A nanobody against the strands and loops of a nonstructural protein

The surface this nanobody covers on its target, a nonstructural protein, is made of strands, neighboring loops and a little helix, with hydrophobic patches lying among charged side chains. All structures and binding changes here are computed predictions, and none has been checked by measurement.

Target sequence: MSLELKVGQVWRAKRPAAAGSFLCPMINDRQIIWIDSFGSEIQYDSPSVAPGRKYPKVTREAFEKWAGREVKSELPPGGEWARWNDQDRSQNK

Starting nanobody: DVQLQESGGGLVQAGGSLRLSCAASGSISSIGKMGWWRQAPGKEREFVARIYFNGFTFLADSVKGRFTISIDSAENTLALQMNRLKPEDTAVYYCFAGGGGGYWGQGTQVTVSS

Residues are numbered sequentially along each chain, not by an antibody scheme. Each design mutates the incumbent, the best nanobody so far, and is compared with it.

The first design makes R50L in CDR2, where the binder's arginine hydrogen-bonds to target Q31 and lies against E80, forming a salt bridge. The mutation is expected to reduce affinity sharply. No reliable pose emerges, but leucine can supply neither polar bond, which probably explains the loss.

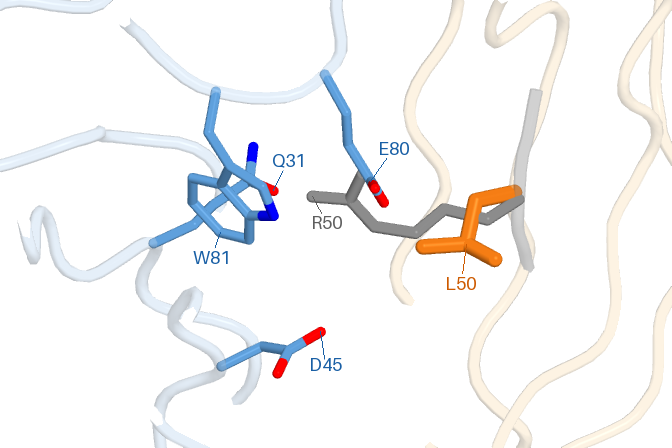
R50L overlaid on the earlier pose near target Q31 and E80, with the old side chain gray, the new one orange and target residues blue. Dashes in these pictures mark polar contacts in a single prediction; the description keeps to bonds found in a majority of the models.

R50P replaces the same link to target Q31 and E80 with proline. It is predicted to be strongly deleterious, and the complex cannot be placed with confidence. Proline lacks both the charge and the hydrogen-bond donors, and it may also distort the binder's strand.

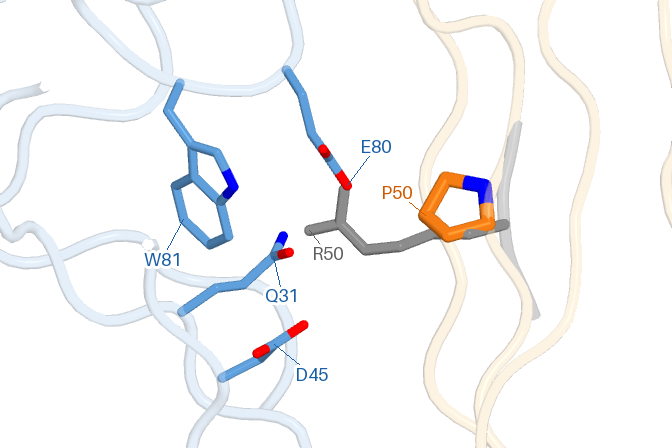
R50P overlaid on the earlier pose near target Q31 and E80.

Y52R changes a CDR2 tyrosine that rests on target I33, D45 and Y55 and hydrogen-bonds to D45. Binding is predicted to diminish greatly, with no dependable pose. Arginine could in principle pair with D45, but it is likely a poor substitute for a ring between I33 and Y55.

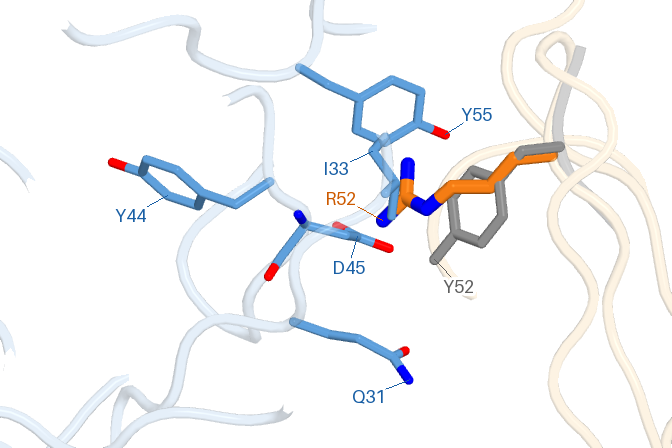
Y52R overlaid on the earlier pose near target I33, D45 and Y55.

In CDR3, G100P replaces a glycine that only grazes target P51. This is predicted to be beneficial, and the design becomes the incumbent. The proline brushes target P47, V49 and P51. Such light contacts explain little, so the gain may come from stiffening a glycine-rich loop.

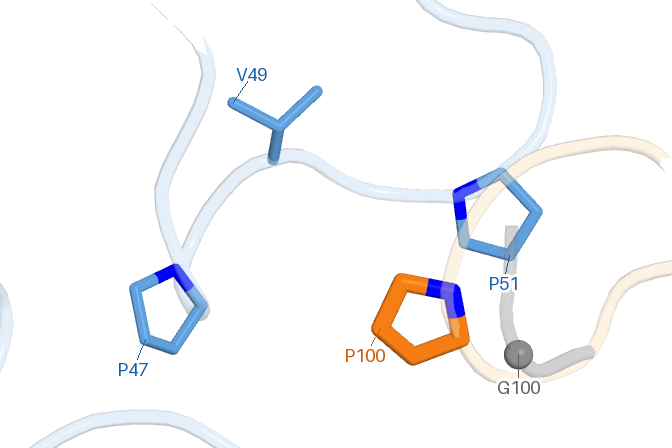
G100P beside target P47, V49 and P51.

G98A alters another CDR3 glycine, which has no consistent target contact in the incumbent. The mutation is expected to enhance affinity and joins G100P. Alanine sits against target P51 and makes a backbone hydrogen bond to G52, as the starting design's glycine did. The methyl group plausibly adds packing while steadying that bond.

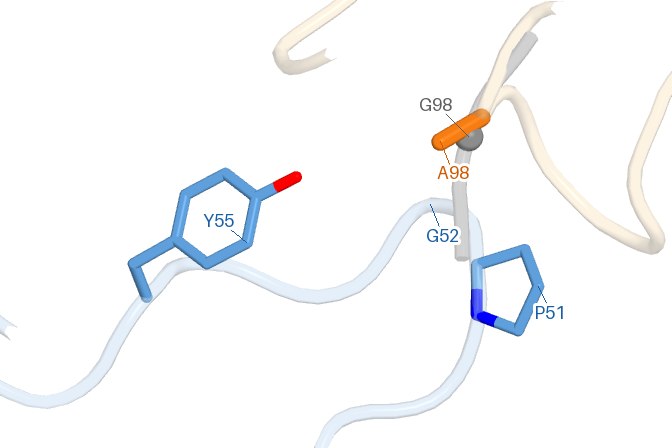
G98A beside target P51, G52 and Y55.

F58T removes a CDR2 ring that lies across target Q31, K72 and L75. The change is predicted to be very harmful. Threonine keeps only a faint contact with Q31, and the salt bridge from binder E44 to target R83 disappears. In this design, the short branched side chain seems to offer nothing in exchange for the lost packing.

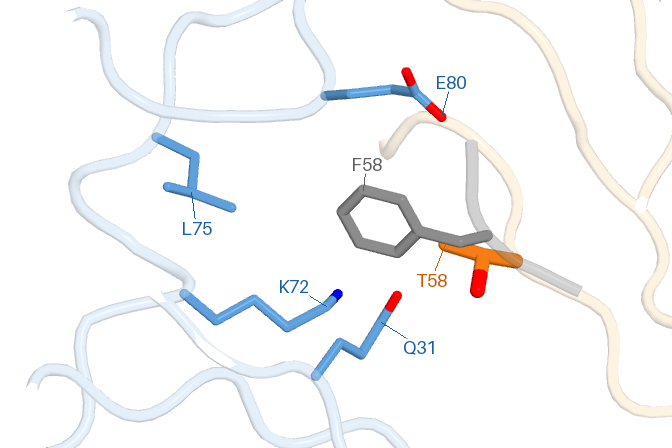
F58T among target Q31, K72 and L75.

G99N adds a side chain to a CDR3 glycine whose backbone hydrogen-bonds to that of target G52. It is predicted to diminish binding. Asparagine instead bonds to the backbone of target R53 and leans on Y55. These contacts apparently do not make up for the original bond, which may depend on glycine's flexibility.

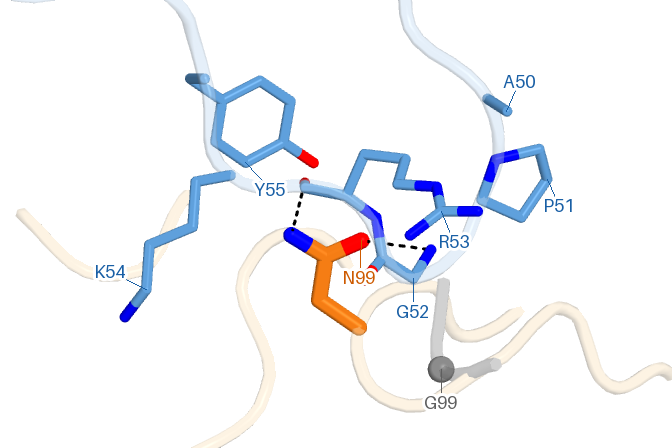
G99N near target G52, R53 and Y55.

Y52T shortens the binder tyrosine that touches target I33, D45 and Y55. A large drop in affinity is expected, and the pose is uncertain. Threonine retains a hydroxyl but is probably too short to reach D45 or cover the ring's other partners.

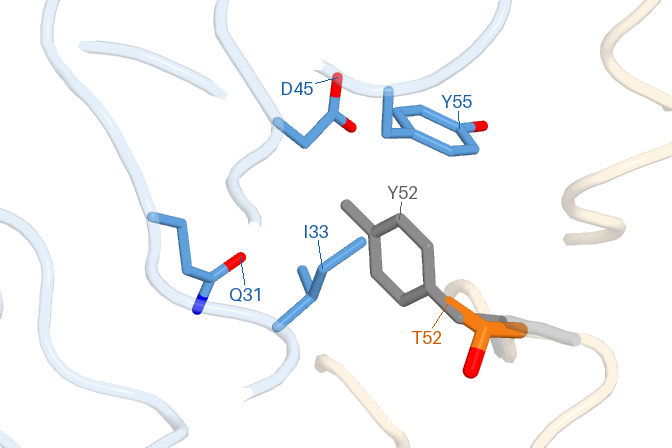
Y52T overlaid on the earlier pose near target I33, D45 and Y55.

In CDR1, G32L replaces a glycine in slight contact with target Y55. The mutation is predicted to be highly deleterious. Leucine does pack against Y55, so the contacts do not account for the result. The loop may need a backbone shape that glycine adopts more easily.

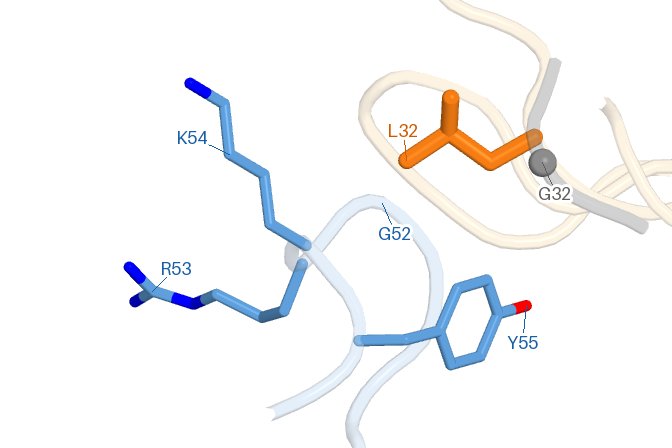
G32L beside target R53, K54 and Y55.

F96Y adds a hydroxyl to the CDR3 ring that rests on target P51. It is predicted to be neutral, and the incumbent stays. Tyrosine touches P51 more lightly, and binder F58 loses contact with target K72, suggesting some tolerance in both contacts.

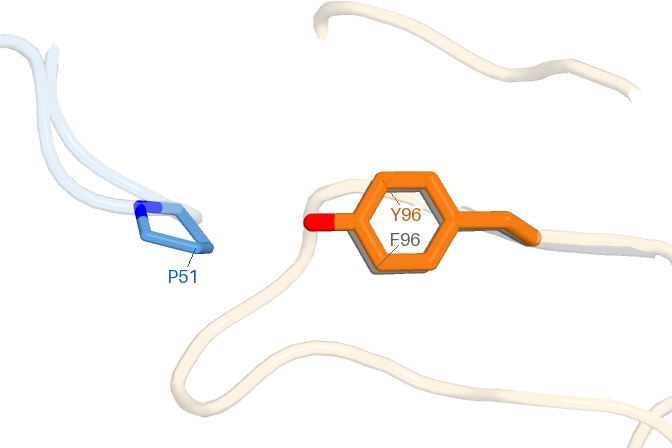
F96Y beside target P51.

G101I puts a branched side chain on a CDR3 glycine that skims target P51. The change is predicted to be harmless but no improvement, and it is not kept. Isoleucine also just skims P51, so its bulk probably finds little to pack against.

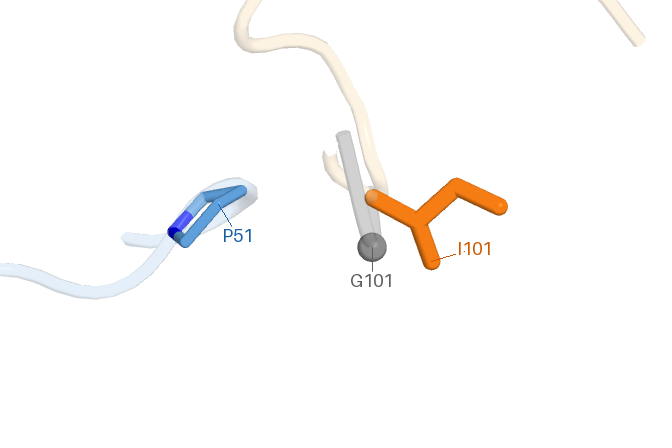
G101I beside target P51.

F58Q exchanges the binder ring on target Q31, K72 and L75 for a flexible amide. It is expected to reduce affinity substantially. No trustworthy pose results, so any reason is tentative, but glutamine may give up the ring's packing without settling into a useful hydrogen bond.

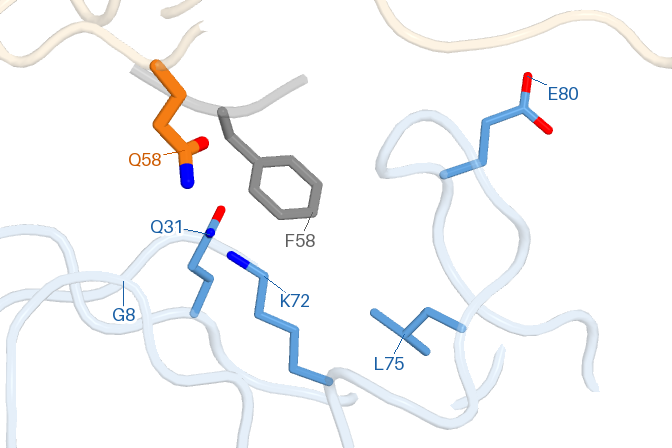
F58Q with target Q31, K72 and L75.

Y52N places a small amide where the binder's tyrosine meets target I33, D45 and Y55. This is predicted to be severely harmful, and the binding mode is unresolved. Together with arginine and threonine, it suggests that polar groups alone cannot replace a ring that both packs and positions a hydroxyl.

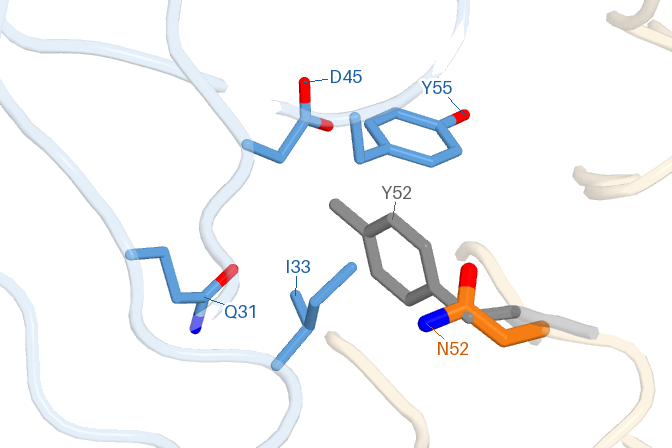
Y52N overlaid on the earlier pose near target I33, D45 and Y55.

N54Y replaces a CDR2 asparagine that hydrogen-bonds to the backbone of target I33. Binding is predicted to diminish markedly. The tyrosine makes only glancing contact with target Y55, and binder F53 no longer rests on that residue. The larger ring likely sacrifices the hydrogen bond and shifts the loop.

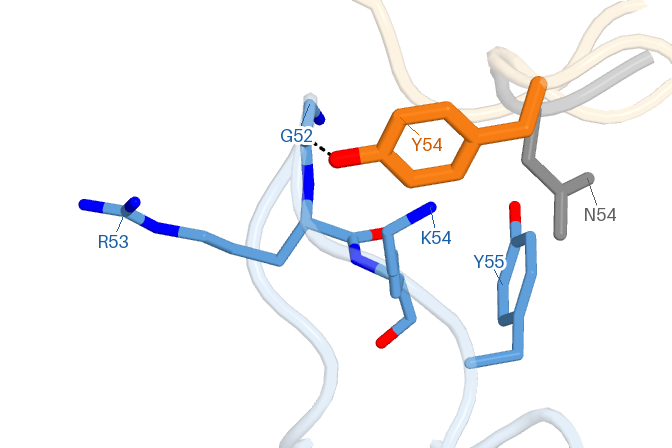
N54Y near target G52 and Y55, with the old binder overlaid on the new pose.

R50K substitutes lysine for the binder arginine that engages target Q31 and E80. It is predicted to boost binding and is carried forward with G98A and G100P. Lysine preserves the hydrogen bond, packing and salt bridge that leucine and proline could not provide together. Binder K64 also no longer sits close to target K72, so eased repulsion or a better fit of the slimmer side chain may explain the gain.

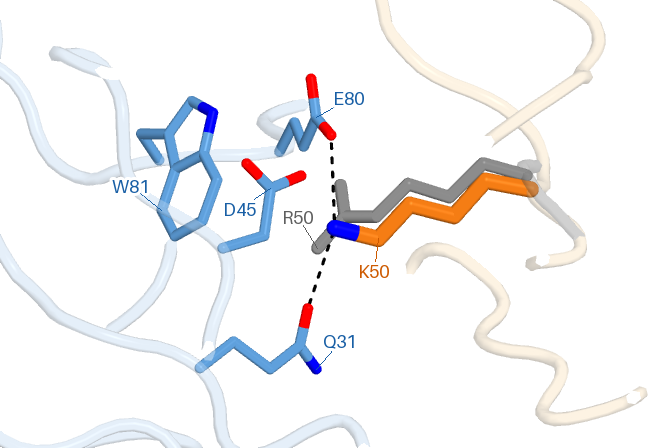
R50K near target Q31, D45 and E80.

F58S reduces the binder ring on target Q31, K72 and L75 to a serine. It is predicted to be neutral, leaving the incumbent in place. Serine hydrogen-bonds to Q31, while binder S62 loses its bond to the backbone of target P77. The new bond may offset the lost packing in a way threonine and glutamine do not. Those two were tried alongside R50, however, so K50 could also account for the tolerance.

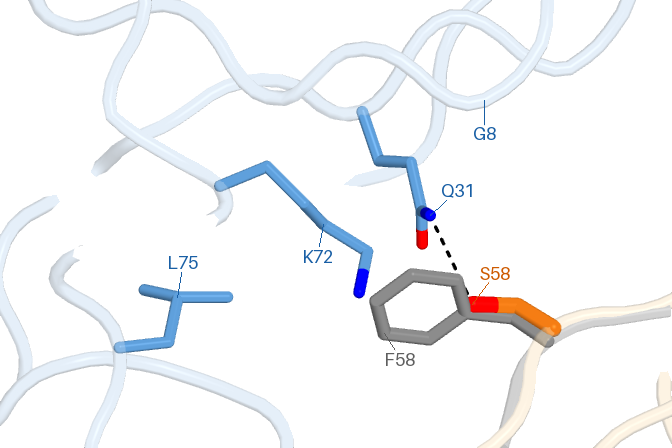
F58S among target Q31, K72 and L75.

The best design overall combines R50K, G98A and G100P. It is expected to bind far more strongly than the starting nanobody, and its interface is modelled with confidence.

Final nanobody: DVQLQESGGGLVQAGGSLRLSCAASGSISSIGKMGWWRQAPGKEREFVAKIYFNGFTFLADSVKGRFTISIDSAENTLALQMNRLKPEDTAVYYCFAAGPGGYWGQGTQVTVSS

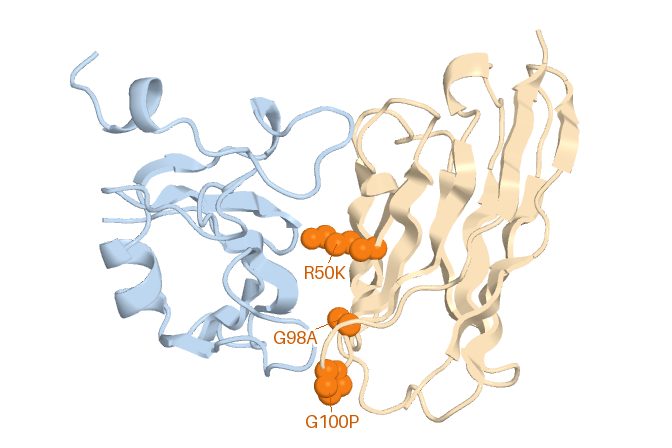
The final complex, with the target pale blue, the binder pale orange and the side chains that differ from the start as orange spheres.

For this target, the predictions favor a long, positive side chain at binder position 50, with lysine ahead of arginine, to meet target Q31 and E80. They favor tyrosine at 52, spanning target I33, D45 and Y55, and asparagine at 54, bonded to the I33 backbone. Position 58 does well with phenylalanine and tolerates serine when K50 is present. Along the target loop bearing P51 and G52, modest restraint of CDR3 is preferred: alanine at 98 and proline at 100, with glycine kept at 99.

Other modelled contacts go untested by mutation. Binder K33 pairs with target D45 and E80, F56 covers V7, G8, Q31 and I33, and framework residues including W37, E44, F47 and S62 hold the target loop from P77 to R83. The predictions argue against leucine or proline at 50, loss of the ring at 52, bulk at 32 or 54, asparagine at 99 and, at least alongside R50, threonine or glutamine at 58. Tyrosine at 96 and isoleucine at 101 bring no expected gain.